# Side-chain changes in a minibinder against a Schistosoma FAM86 domain protein

The surface covered by this binder is a group of helices and neighbouring loops on the FAM86 N-terminal domain-containing protein of Schistosoma. It combines an aliphatic patch with acidic side chains, lysines and an aromatic-rich loop near the start of the chain.

Target sequence: MGYGHYTWKCAEALSDFLVKYPEEVRGLRVLELGAGTGLCGITAAILGALHVRFTDKDMTYSDKLHLNAQLNGIRNYDFTPLDWDYPLDWSGGIFDTILASDCLYDKEVYEPFLKTAALQLRVNNNASLLLSFENRSSFTDLSVLFKKYGLKADVLTTPSNSFRNIHLLRVTSIQQ

Starting binder, 75 residues: MRSPHTVFLLLLGSKAKSPEQFEGGFEIWREATSELEDVTTREEKEPVRERTLGRVIRLYGERGREAVEEFFDAL

This is the structural model for those sequences.
Amino acid sequence: MGYGHYTWKCAEALSDFLVKYPEEVRGLRVLELGAGTGLCGITAAILGALHVRFTDKDMTYSDKLHLNAQLNGIRNYDFTPLDWDYPLDWSGGIFDTILASDCLYDKEVYEPFLKTAALQLRVNNNASLLLSFENRSSFTDLSVLFKKYGLKADVLTTPSNSFRNIHLLRVTSIQQ
Amino acid sequence: MRSPHTVFLLLLGSKAKSPEQFEGGFEIWREATSELEDVTTREEKEPVRERTLGRVIRLYGERGREAVEEFFDAL
């Protein structure tokens, strides 16, 4: 195993994309689905997001996220638990950019995740989801699910690297 | 399961005092990752560590040293 065989994780790829295109978040209301360590949302805040709402299923991770946010000096954020199996229980806000990295890790979460994202995207006609995922399964299955939930996906540029298997998409709601 | 890359970027971000330093941290991380692409031994890793450290010290000063040492120790 060599040191150069590292594959970028979805969070690094999405965060790097935001650094290259900070207009995706600058001055905007940002929501992160499946926040984890908070790398993407923290990056958005540093790049000038108006506010970042971090969400994850388990509230116990909020302490680590809060620490990471404090260490990086951001103040314009909050954390709200959100379970994709119960997307209607969540009273959300209005957001311009939604961030999600590695949220498609098992096929069982595909539909709950996409339903949650679709509900949020329908609230704001100008909103888009920036989605990074590792290509572990058929891309065709994902296209069918996007259509099922009234979503359109446009491929963004992935980093050029023979070790990279990460895709970035811009997902928007198709008005019904 | 924390990626040492994610930890590195969060630690560099915590040391940044300006948007330029924050963006520069990502540039340094990209360069280090690229230089490591063909590295397979500890002996080959050390020159990359030294160059990365030099870049971080130029951009962040000594306060950036910790992030580099932790990153390369975790690899």

At the start, the binder's first helix ran past target Glu12, Leu39 and Asn72. Its second helix covered target Trp8, Asp16, Val19, Thr43 and Ile46. All structures and effects on binding described here came from computation, not experiment. Each variant was made from, and compared with, the best design so far, called the reference.

## E37M

E37M was predicted to be strongly deleterious. Binder Glu37 sat in a loop, grazing target Gly4, Asn161 and Ser162. With methionine there, the binder could not be placed reliably, a result that such faint contacts do not explain.

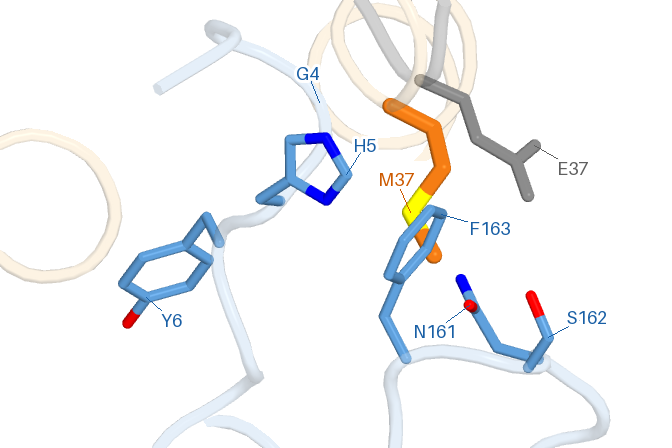
E37M laid onto the reference pose, with the old side chain gray, the new one orange, and target residues, including Gly4, Asn161 and Ser162, blue. Only one of the repeated predictions is pictured each time, with dashes for its possible hydrogen bonds; only those that persist from model to model count as bonds in the text.

## R30D and E37Y

Together, R30D and E37Y were expected to reduce affinity greatly. Binder Arg30, on the second helix, had formed a salt bridge with target Asp16, which an aspartate would probably repel. However, the variant gave no dependable complex, and the bulky tyrosine in the loop may also have contributed.

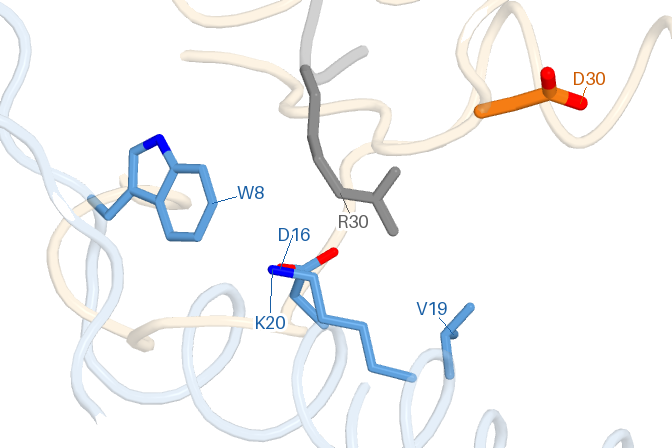
R30D laid onto the reference pose, near target Trp8, Asp16, Val19 and Lys20.

## S14A

S14A made the binder far less likely to bind, by the model. Binder Ser14, on the first helix, rested against target Leu71 and Asn72, with a backbone hydrogen bond to the latter. Alanine removes only the hydroxyl, yet the binding mode became uncertain, suggesting that this small polar group mattered.

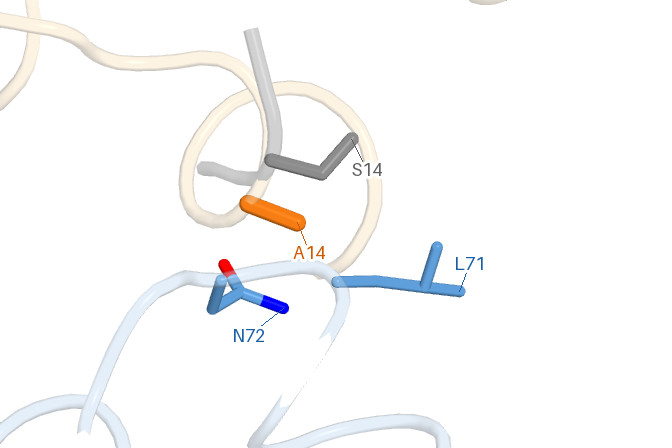
S14A superimposed on the reference pose, beside target Leu71 and Asn72.

## W29R

Predicted affinity decreased sharply with W29R. Binder Trp29, on the second helix, lay against target Trp8, Glu12 and Asp16. Arginine could in principle pair with those acids, but no convincing arrangement emerged. Its charge was apparently no substitute for the broad indole ring.

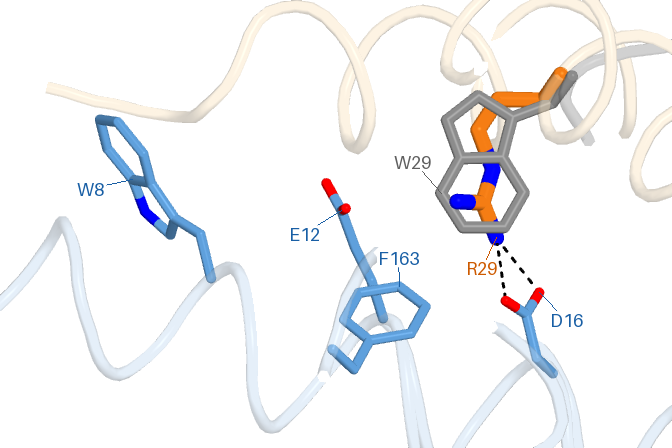
W29R among target Trp8, Glu12, Asp16 and Phe163.

## T41Y

T41Y was predicted to impair binding severely. Binder Thr41, a loop residue, only brushed target Tyr3. The variant had no well-defined position on the target, and the original contact offers little explanation.

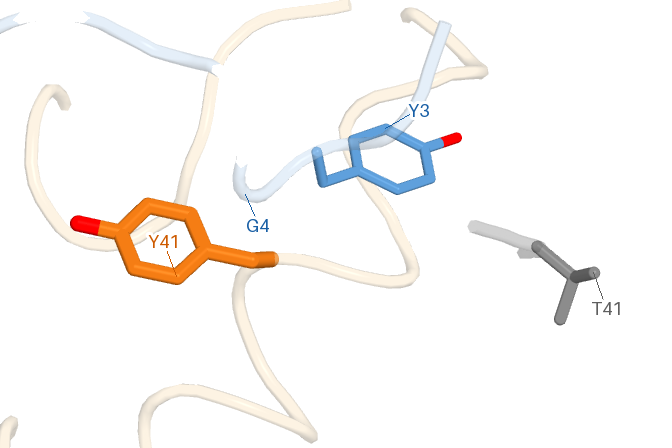
T41Y overlaid on the reference pose, near target Tyr3 and Gly4.

## R42F

R42F was expected to cause a large loss of affinity. Binder Arg42, on the third helix, had only marginal contact with target Tyr3. Exchanging its charge for a hydrophobic ring left no trustworthy complex, so the cause remained unclear.

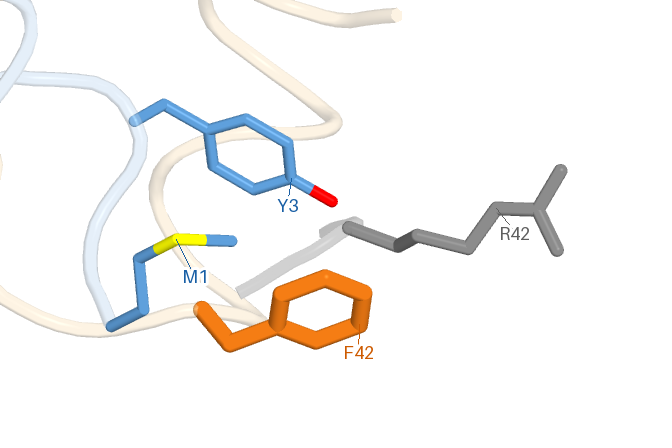
R42F laid onto the reference pose, near target Met1 and Tyr3.

## S3M

The model rated S3M much less likely to bind. Binder Ser3, in the loop before the first helix, touched target Lys9 and hydrogen-bonded to target Glu12. Methionine is longer and has no hydroxyl to offer a carboxylate, which may be why the variant found no clear seat.

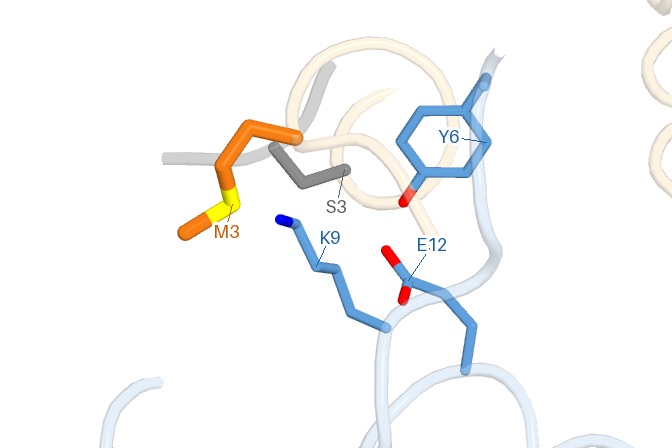
S3M superimposed on the reference pose, with target Tyr6, Lys9 and Glu12.

## W29A

W29A was predicted to be highly deleterious. It removed the binder ring that had covered target Trp8, Glu12 and Asp16, and no reliable placement remained. Since both a long cationic residue and a small neutral one fared poorly, the position probably depended on aromatic bulk.

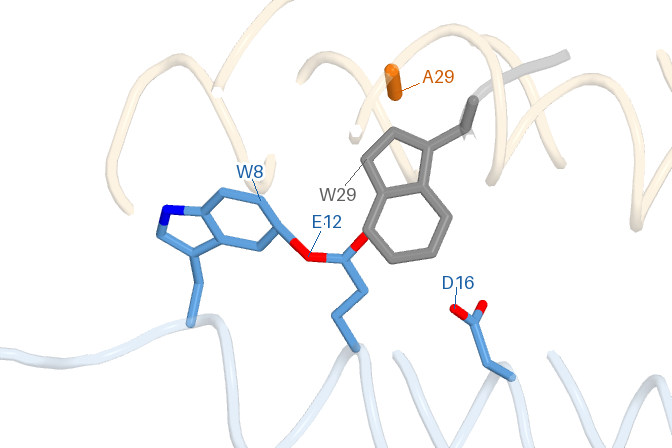
W29A facing target Trp8, Glu12 and Asp16.

## H5F

With H5F, predicted affinity fell steeply. Binder His5, early in the first helix, leaned on target Tyr6 and Glu12, whereas the variant's contacts could not be established. Phenylalanine keeps a flat ring but lacks histidine's polar nitrogens, plausibly making it a poorer neighbour for an acid.

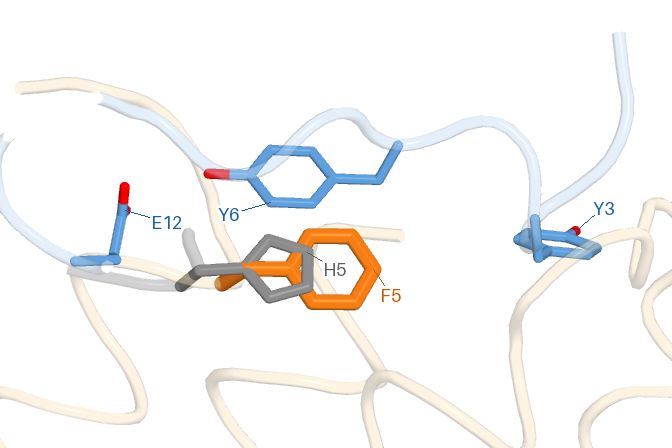
H5F overlaid on the reference pose, with target Tyr3, Tyr6 and Glu12.

## G13H and S14N

The pair G13H and S14N was predicted to impair binding greatly. Binder Gly13 had skimmed target Asn72, next to where binder Ser14 met target Leu71 and Asn72. Both replacements add bulk and might crowd this end of the first helix, but the complex was too uncertain to inspect, and neither change was tested alone.

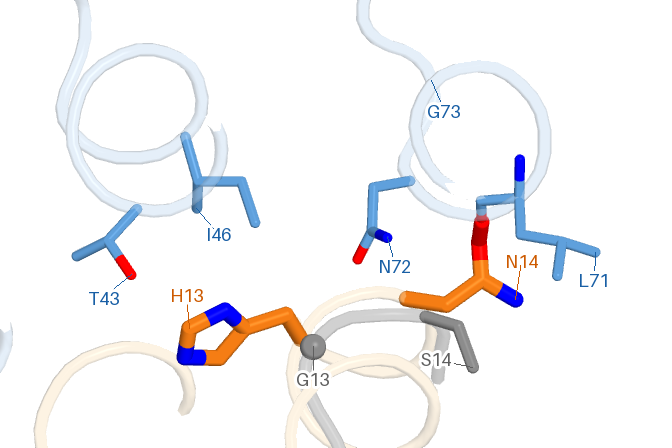
G13H and S14N near target Thr43, Ile46, Leu71 and Asn72.

## S14A and E23D

Combining S14A with E23D was expected to reduce affinity markedly. Binder Glu23, on the second helix, had lain against target Val19, and aspartate retains its charge on a shorter arm. No credible complex resulted. S14A had done the same alone, so the effect of E23D could not be read.

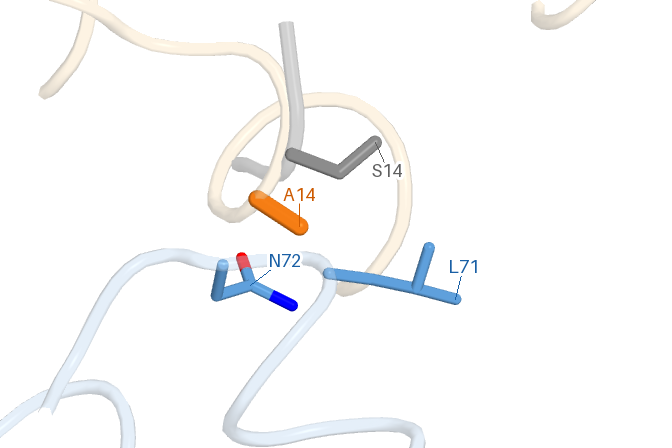
S14A from this pair laid onto the reference pose, beside target Leu71 and Asn72.

## E23A and E37T

E23A with E37T was predicted to be beneficial, and this variant replaced the starting design as the reference. Binder Ala23 kept only a light touch on target Val19, while binder Thr37 grazed target His5 and Tyr6 instead of Gly4, Asn161 and Ser162. The binder shifted: its Phe22 lost packing with target Leu47, and its Leu36 and Lys45 with target Tyr3.

Removing a charge beside a valine may have helped, but the contacts give no clear explanation, and neither change can be credited separately. The result did suggest that glutamate was not essential at binder position 37.

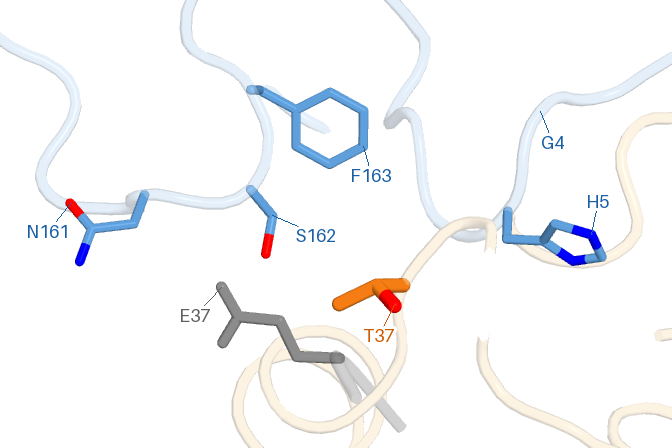
E37T near target Gly4, His5, Asn161 and Ser162.

## R2E

R2E was expected to enhance affinity, and it joined E23A and E37T in the reference. Binder Arg2, in the opening loop, had made glancing contact with target Thr37 and the similarly charged Lys64. Glutamate settled against that lysine in a salt bridge, so charge complementarity is the likely reason.

Elsewhere, binder His5 gained a hydrogen bond to the backbone of target His5. Binder Leu10 also reached target Asn68, and binder Leu75 met target His5.

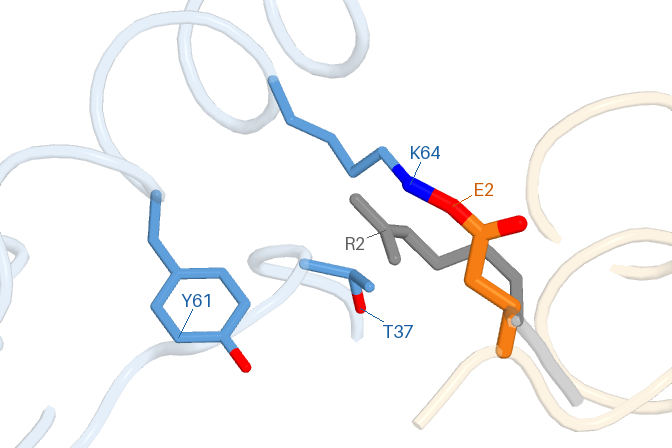
R2E with target Thr37, Tyr61 and Lys64.

## L10Y

L10Y greatly decreased predicted affinity and was not kept. Binder Leu10, on the first helix, had nestled among target Leu39, Ile42 and Asn68, with a backbone hydrogen bond to Asn72. Tyrosine lay against target Leu71 instead. The binder moved, losing hydrogen bonds from its Ser3 and Thr6 to target Glu12, and from its His5 to the target backbone. The ring was probably too large for the space that leucine filled.

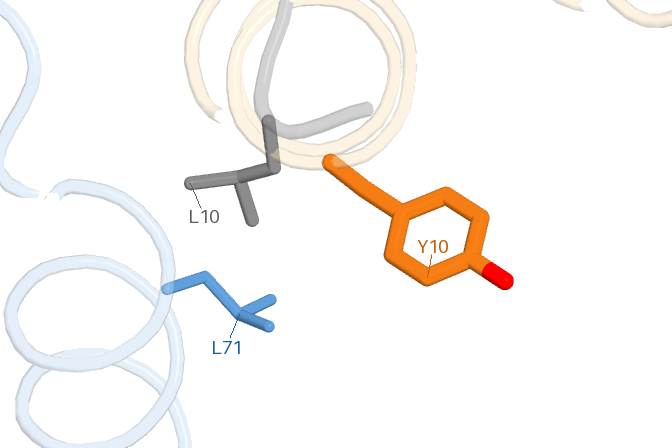
L10Y beside target Leu71, with the old binder laid onto the new pose.

## R30G

R30G was predicted to impair binding, and the reference stood. Binder Arg30 had lain against target Trp8 and paired with Asp16, despite the nearby positive charge of target Lys20. Glycine made no lasting contact. As the binder shifted, the salt bridge from its Glu2 to target Lys64 was lost too, along with contacts made by its His5 and Thr6.

Arginine therefore seemed to help hold the binder in register, although glycine may also have destabilized the helix.

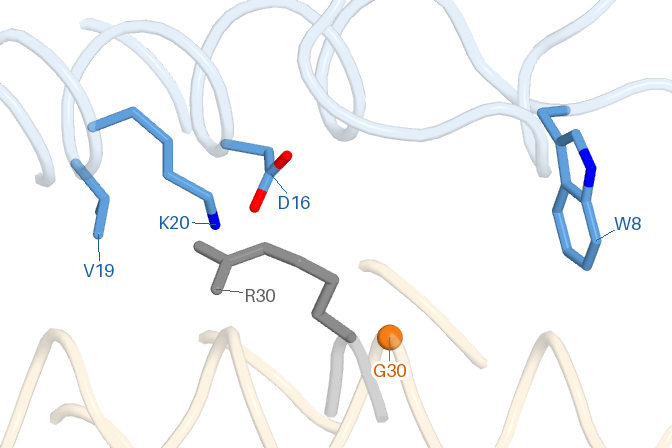
R30G opposite target Trp8, Asp16, Val19 and Lys20.

## F22Y

F22Y was predicted to improve binding and was carried forward. Binder Phe22, on the second helix, had covered target Thr43 and Ile46. Tyrosine preserved that packing, extended it to target Val19 and hydrogen-bonded to Thr43. Its hydroxyl probably suited a polar spot in an otherwise hydrophobic patch.

The binder also repositioned, and its Ser3 gained a hydrogen bond to target Tyr6 and contact with Lys9. In exchange, binder His5 lost its bond to the target backbone and its packing with Glu12, and binder Trp29 drew away from target Asp16.

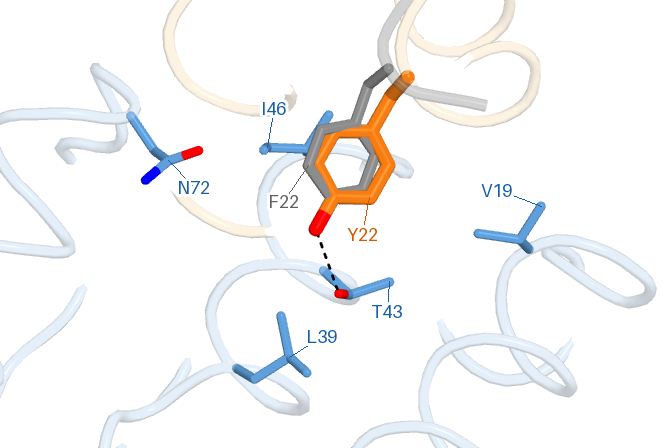
F22Y among target Val19, Leu39, Thr43, Ile46 and Asn72.

## The final design

The best design overall carried R2E, F22Y, E23A and E37T. By the model, it was far more likely to bind than the start, and its interface was predicted with confidence.

Final sequence: MESPHTVFLLLLGSKAKSPEQYAGGFEIWREATSELTDVTTREEKEPVRERTLGRVIRLYGERGREAVEEFFDAL

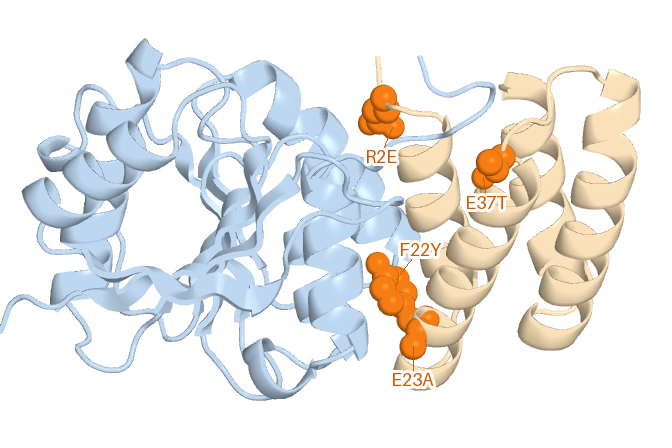
The whole final complex, with the target pale blue, the binder pale orange and side chains that differ from the start as orange spheres.

## What this target wants from a binder

Along the first helix and the loop before it, the predictions favored an acid at binder position 2 facing target Lys64, serines at 3 and 14, histidine at 5, and leucine at 10 against target Leu39 and Asn68. Binder Thr6, Leu9 and Phe26 also carried the modelled interface but were never varied.

On the second helix, they favored tyrosine at 22 for target Thr43, tryptophan at 29 against target Trp8 and Glu12, and arginine at 30 for target Asp16. Alanine at 23 and threonine at loop position 37 were supported only as a pair.

The predictions argued against losing the ring at 29 or the arginine at 30, removing polar groups at 3, 5 or 14, and adding bulk at 10 or at 13 and 14 together. They also disfavored the large hydrophobic or aromatic replacements tried at 37, 41 and 42, even though those positions scarcely reached the target.